Interviewer: The target is UPF0125 protein GCM10010995_14640, from Fastidiosibacteraceae. Its sequence is: MKVEVIYANPQEQKLYQLECDKNTTVRDVITQSGVLSDFPEIDLMTQSIGIYSEVVTLDHIVKPDDRIEIYRKLIIDPKDARRIRAEEKRKKDGLKLFGA

The starting design, a 93-residue minibinder, is: MEEKYKLILKLIEEAIEEIKKEDDDDYIEIVLKFFEKQKKVIEKAIKEGISLSEVKKEFKDLHFERFIKQAKIGAEYDEEIFALIRKVFKALQ

Modelled complex:
């Protein structure tokens, strides 16, 4: 059966296509794809893996036409990033009112 | 089949409403455009009777585009946003 792996960072994005047998795990597909050699920064111990935005474990059995997505390692929580930006906007708006 | 597409359209419209509440400009813009494109695919499928197989293929391409665009701006995994994406995807299955 055919499955895919995709990984991307800001500099490089790559799609891998391979065939595997039934009962093949996400771990086996990732290791057989060659993505770990092409992107040595990938650490399966710390990075989330998904299939169409649904997080799966490395032991998950793939289905035909699955696309395994390897998500970037989290540096900052996205919720915190949104909260910080919103707070900075409120502070900027407050300073503008004071200066008027 | 039409009932399925109408459910999916409703879920997409709800997701768009939730996304519009956010102020994150580049990340939220990518996700919003993704849902808007999914909406157009479903609206066309309802109007023209497009097969589930073709809709799934179109959605697969949209998921790829979104993933690449998020990576290019260094966007990280966001469970609240991904939950909306999954809800629509699961309804398509």
């Amino acid at each position: 059966m055919k499955v895919e792996v995709i990984y991307a960072n800001p500099q490089e994005q790559k799609l891998y296509q391979l065939e595997c047998d039934k009962n093949t795990t996400v771990r086996d597909v990732i290791t057989q794809s060659g993505v770990l050699s092409d992107f040595p920064e990938i650490d399966l111990m710390t990075q989330s893996i998904g299939i169409y935005s649904e997080v799966v474990t490395l032991d998950h059995i793939v289905k035909p036409d699955d696309r395994i997505e390897i998500y970037r390692k989290l540096i900052i929580d996205p919720k915190d990033a949104r909260r910080i930006r919103a707070e900075e906007k409120r502070k900027k708006d407050g300073l503008k009112l004071f200066g008027a | 089949m039409e009932e399925k597409y109408k459910l999916i359209l409703k879920l997409i419209e709800e997701a768009i409403e939730e996304i519009k509440k956010e102020d994150d400009d580049d990340y939220i813009e990518i996700v919003l455009k993704f849902f808007e494109k999914q909406k157009k695919v479903i609206e066309k499928a309802i109007k023209e009777g497009i097969s589930l197989s073709e809709v799934k293929k179109e959605f697969k391409d949209l998921h790829f585009e979104r993933f690449i665009k998020q990576a290019k701006i260094g966007a990280e995994y966001d469970e609240e946003i991904f939950a909306l994406i999954r809800k629509v995807f699961k309804a398509l299955q």

What is the site like?

Designer: It spans strands, loops and a helix rich in basic residues. All structures and outcomes here are computed predictions, not measurements. Each step mutates the parent, meaning the best design so far, and only an improvement replaces it.

Interviewer: What is your verdict on the binder mutation K90→R?

Designer: Neutral; predicted binding is flat. Either positive side chain forms a salt bridge from helix 4 to target E54.

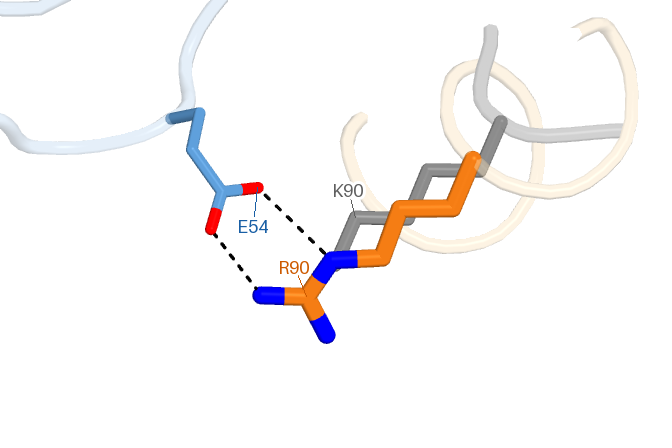
K90→R beside target E54, with the old side chain gray, the new one orange and target residues blue. The close-ups each come from a single predicted structure, whose polar contacts are dashed; the description keeps to bonds found in a majority of the models.

Interviewer: Does D24→K/F64→E/F67→T/K90→N damage the interface?

Designer: Yes, predicted binding suffers. On helix 3, E64 pairs with target R67 but gives up the hydrophobic I6 and L15, while T67 retains only target I6. N90 loses its salt bridge, and K24 only grazes the target. Lost aromatic packing may matter, but no mutation is isolated.

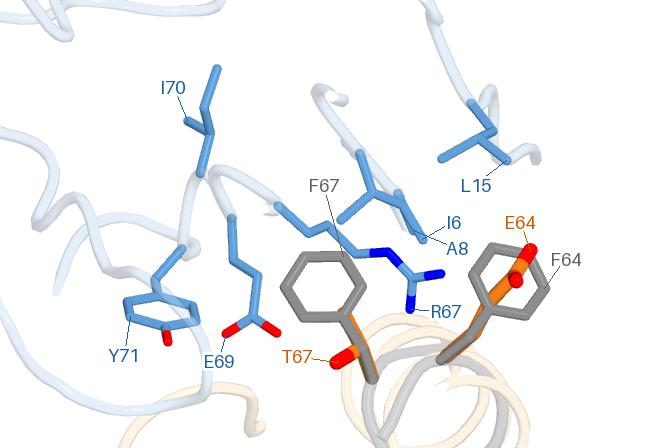
F67→T and F64→E among target I6, L15, R67 and Y71.

Interviewer: Should I expect D25→Y/F64→I/A71→N/F89→N to boost binding?

Designer: No, expect a steep decline. In the parent, these positions supply a salt bridge to target R85 and packing against target I6, L15, A8 and Y52. The variant cannot be placed reliably, so its contacts offer no explanation.

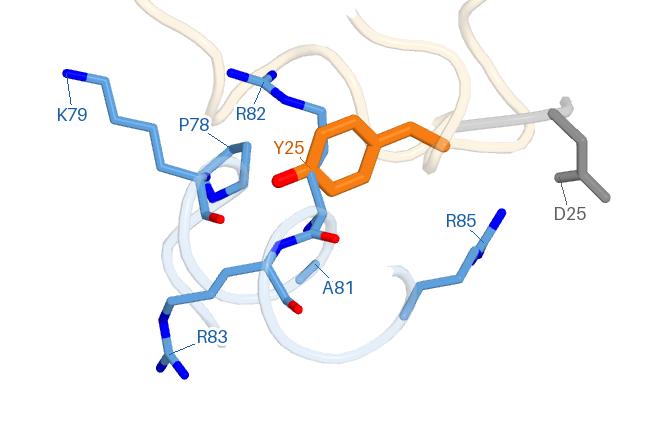
D25→Y near target R82 and R85, with the variant laid onto the parent's pose.

Interviewer: Choose a label for I85→E: beneficial, detrimental or neutral.

Designer: Detrimental, with a large predicted loss. The isoleucine on helix 4 rests against target S53. Putting a charge there may be costly, but the variant's placement is too uncertain to tell.

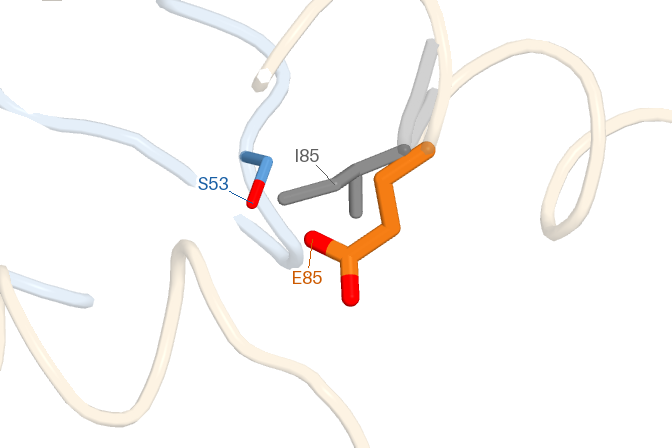
I85→E near target S53, with the variant laid onto the parent's pose.

Interviewer: Would I regret ordering V31→N/F82→M/I85→E/K90→R?

Designer: No, predicted binding improves, and this becomes the parent. M82 keeps the packing against target S53 and Y71, E85 hydrogen-bonds to S53, and N31 makes no lasting target contact. Binder R90 still pairs with target E54. Elsewhere, binder D23 gains a salt bridge to target R90 as binder D25 loses one. Since I85→E alone does badly, its effect seems to depend on its companions, and none earns sole credit.

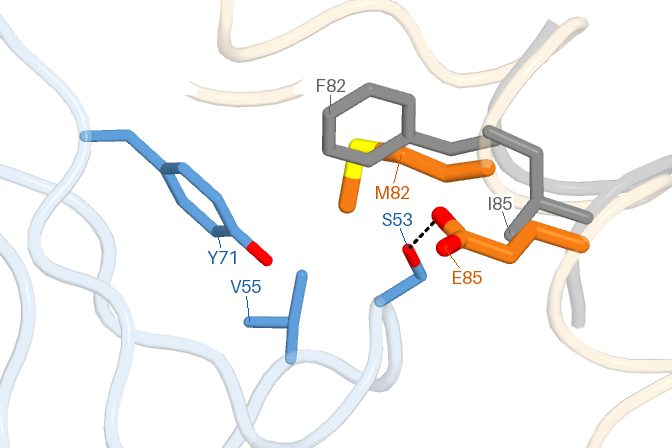
F82→M and I85→E beside target S53, V55 and Y71.

Interviewer: Does R86→K outperform this parent?

Designer: It does in the prediction, and it is carried forward. Lysine on helix 4 still lies against target S53 and E54 but lacks arginine's hydrogen bond to the S53 backbone. The contacts don't explain the gain.

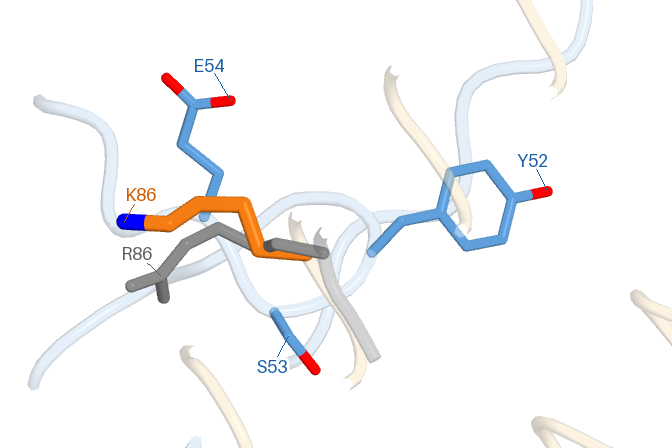
R86→K beside target Y52, S53 and E54.

Interviewer: How would you judge K60→H?

Designer: Unfavourable; predicted binding goes down. Histidine on helix 3 gains a hydrogen bond to target Y52 but loses the salt bridge to target E4, probably because it is shorter and mostly uncharged.

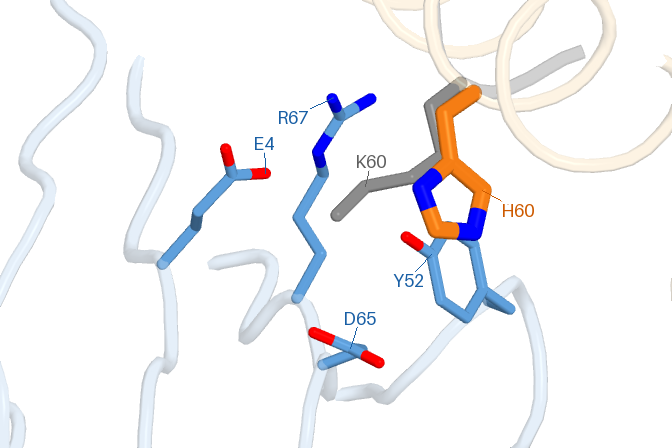
K60→H among target E4, Y52, D65 and R67.

Interviewer: Does E80→S harm the interface?

Designer: No, binding is predicted to hold, and the parent stays. Serine on helix 4 gives up salt bridges to target K79 and R82, suggesting that those pairs add little overall.

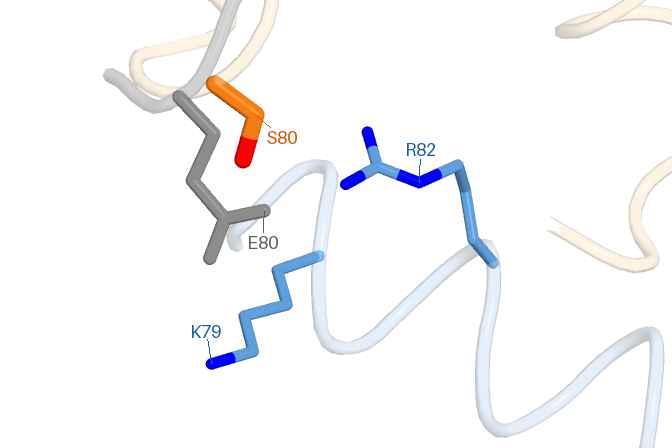
E80→S beside target K79 and R82.

Interviewer: Should I expect a boost from A71→F?

Designer: No, expect a large decline. Alanine on helix 3 sits against target A8, with a backbone hydrogen bond to target R72. The ring touches more residues, but that bond disappears, as does binder E76's bond to the R72 backbone. Bulk may pry the chains apart.

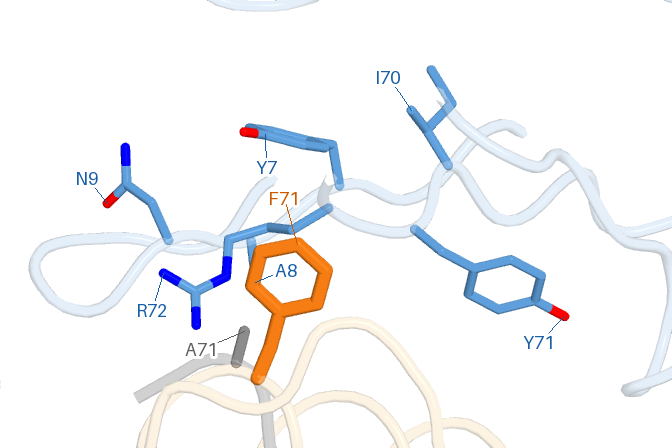
A71→F among target A8, N9, Y71 and R72.

Interviewer: Which label fits E76→N?

Designer: Beneficial, by prediction, so it joins the parent. This loop residue loses its salt bridge to target R72 but keeps the hydrogen bond to that backbone and its contact with target Y71. Binder F64, F67 and A71 gain packing, so the shorter, neutral side chain may let helix 3 settle closer.

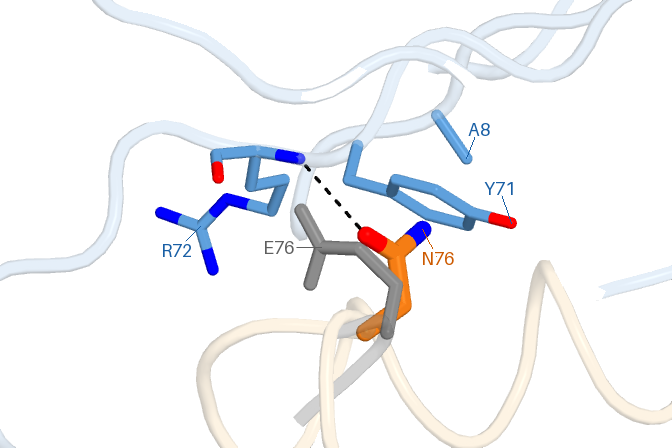
E76→N beside target A8, Y71 and R72.

Interviewer: Would I regret ordering K60→H on this parent?

Designer: Probably; predicted binding gets much worse. The salt bridge to target E4 goes again, and now the binder shifts, losing the contacts of its D23 and D24 with the target helix.

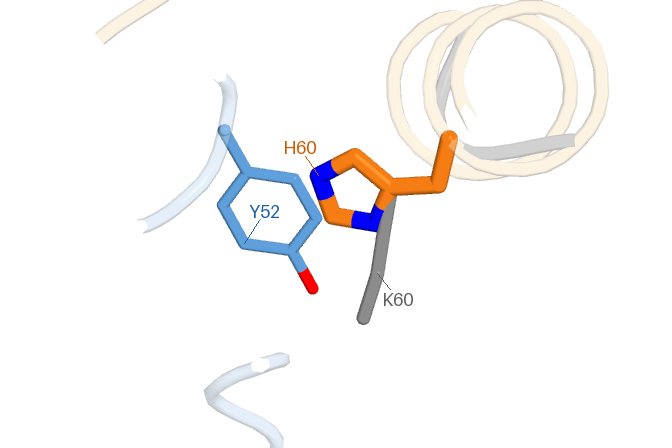
K60→H near target Y52, with the parent laid onto the new pose.

Interviewer: Is it fair to say F64→L outperforms the parent?

Designer: No, it is predicted to fall far short. Leucine keeps target I6 and touches R67 but loses Q13 and L15. It apparently cannot cover the strand surface as the broad ring does.

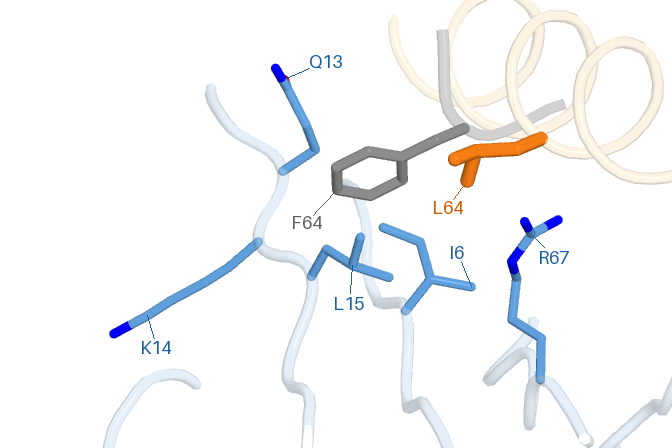
F64→L among target I6, Q13, L15 and R67.

Interviewer: What is the verdict on D61→Q?

Designer: Unfavourable; predicted binding drops sharply. Neither side chain at this helix 3 position holds a target contact, so direct contacts don't explain it. Binder D24 lets go of target R82 and R85, hinting at an indirect effect.

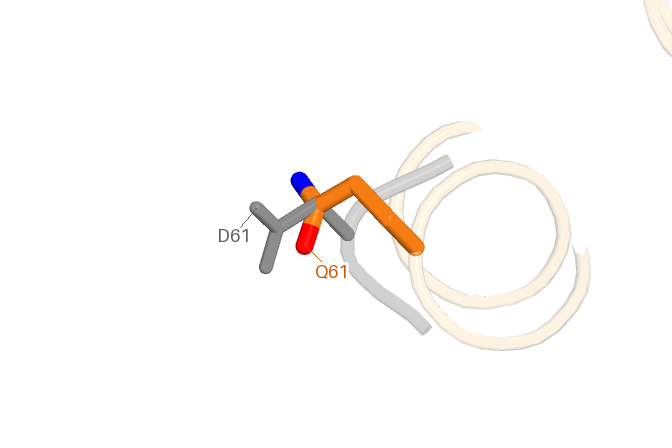
D61→Q, with no target residue close enough to draw.

Interviewer: Does F64→I damage the interface?

Designer: Yes, severely, in the prediction. Isoleucine touches target R67 instead of I6, Q13 and L15. Taken with leucine, it suggests that being hydrophobic is not enough here.

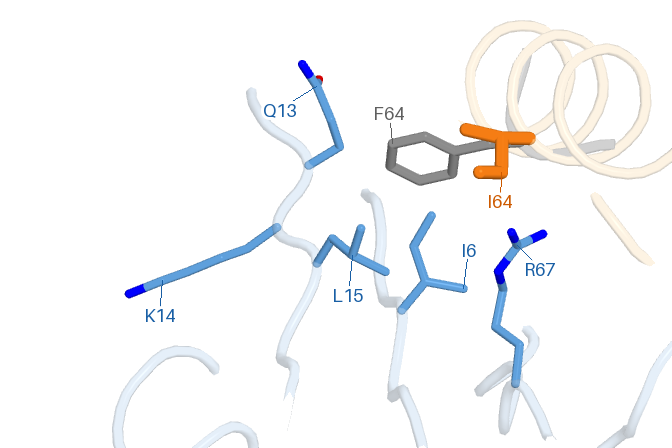
F64→I among target I6, Q13, L15 and R67.

Interviewer: Should I expect F89→M to boost binding?

Designer: No, expect a decline. Methionine on helix 4 still meets target Y52, but binder H63 and K86 lose some packing. A rigid ring may brace that tyrosine better than a flexible chain.

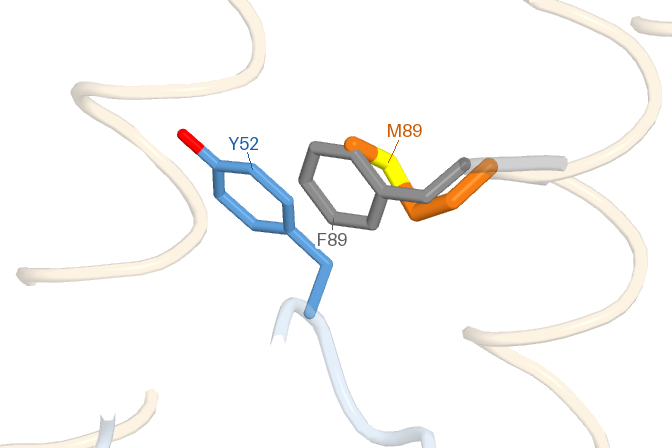
F89→M beside target Y52.

Interviewer: Is D23→P beneficial, detrimental or neutral?

Designer: Strongly detrimental, as modelled. This loop position loses its contact with target A86 and its salt bridge to target R90, and binder D24 disengages too. Proline removes the charge and may also reshape the loop.

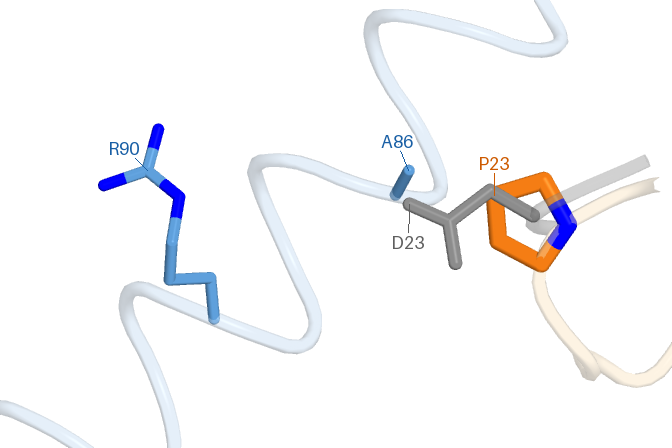
D23→P near target A86 and R90.

Interviewer: Would I regret ordering Y27→Q/H63→Q/F64→M/A71→L?

Designer: Probably; predicted binding is far weaker. Q27 leaves target R82, Q63 loses hydrogen bonds to target R67 and E69, and L71 loses the backbone bond to target R72. M64 keeps target I6 and L15. The blame cannot be assigned to any one mutation.

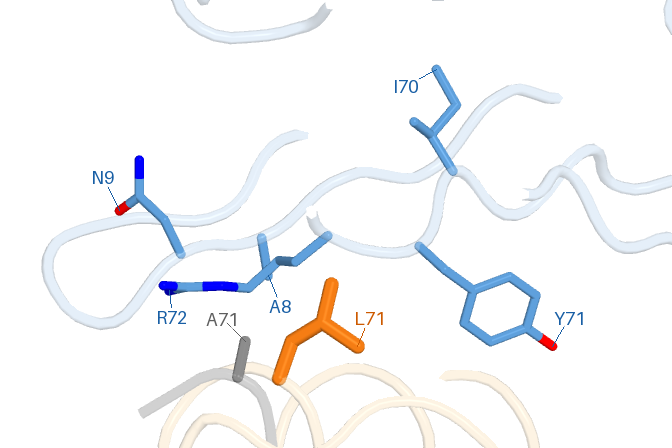
A71→L among target A8, N9, Y71 and R72.

Interviewer: Does R66→L/F67→L/A71→Y/K72→V outperform the parent?

Designer: No, it is predicted to do much worse. L67 retains only target E69 from the ring's broad footprint. The new tyrosine bonds to the backbone of target I70, but the bond to target R72 is gone. V72 leaves target P10, and L66 loses a marginal contact. Any of these could contribute.

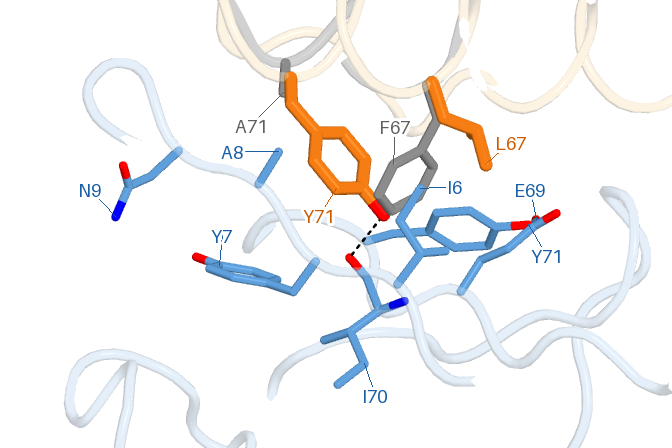
A71→Y and F67→L among target I6, Y7, A8, E69 and I70.

Interviewer: Which design comes out best?

Designer: The one carrying V31→N/E76→N/F82→M/I85→E/R86→K/K90→R, predicted to bind far better than the start, with a confidently modelled interface.

Its sequence is: MEEKYKLILKLIEEAIEEIKKEDDDDYIEINLKFFEKQKKVIEKAIKEGISLSEVKKEFKDLHFERFIKQAKIGANYDEEIMALEKKVFRALQ

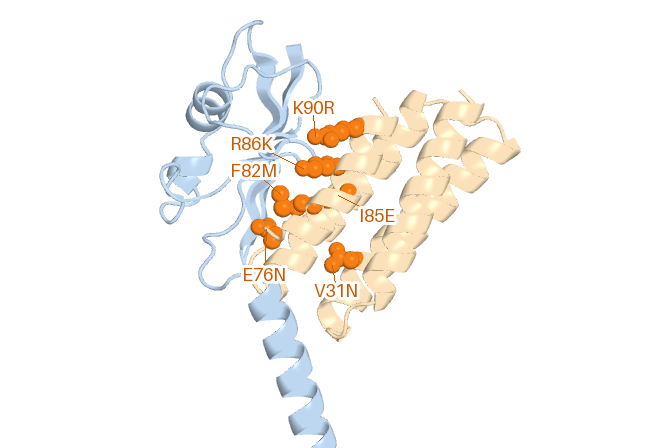
The whole final complex, with the target pale blue, the binder pale orange and side chains that differ from the start as orange spheres.

Interviewer: What does this target want from a binder?

Designer: The predictions favour phenylalanines at binder positions 64 and 67, spread over the strands around target I6, although only 64 is tested alone. Beside them, they favour a small A71 near target A8 and R72, and K60 reaching target E4. Binder H63 supplies hydrogen bonds to target R67 and E69, and asparagine does better than glutamate at binder position 76.

On helix 4, they favour aromatic F89 against target Y52 and lysine at 86, with M82 and E85 meeting target S53, supported only as part of a combination. The binder's acidic loop around D23 complements the basic target helix, whereas binder E80 tolerates serine.

They argue against bulk at binder position 71, aliphatic replacements at 64 or 89, histidine at 60, proline at 23 and I85→E on its own. They also favour keeping D61, even though it has no lasting contact with the target.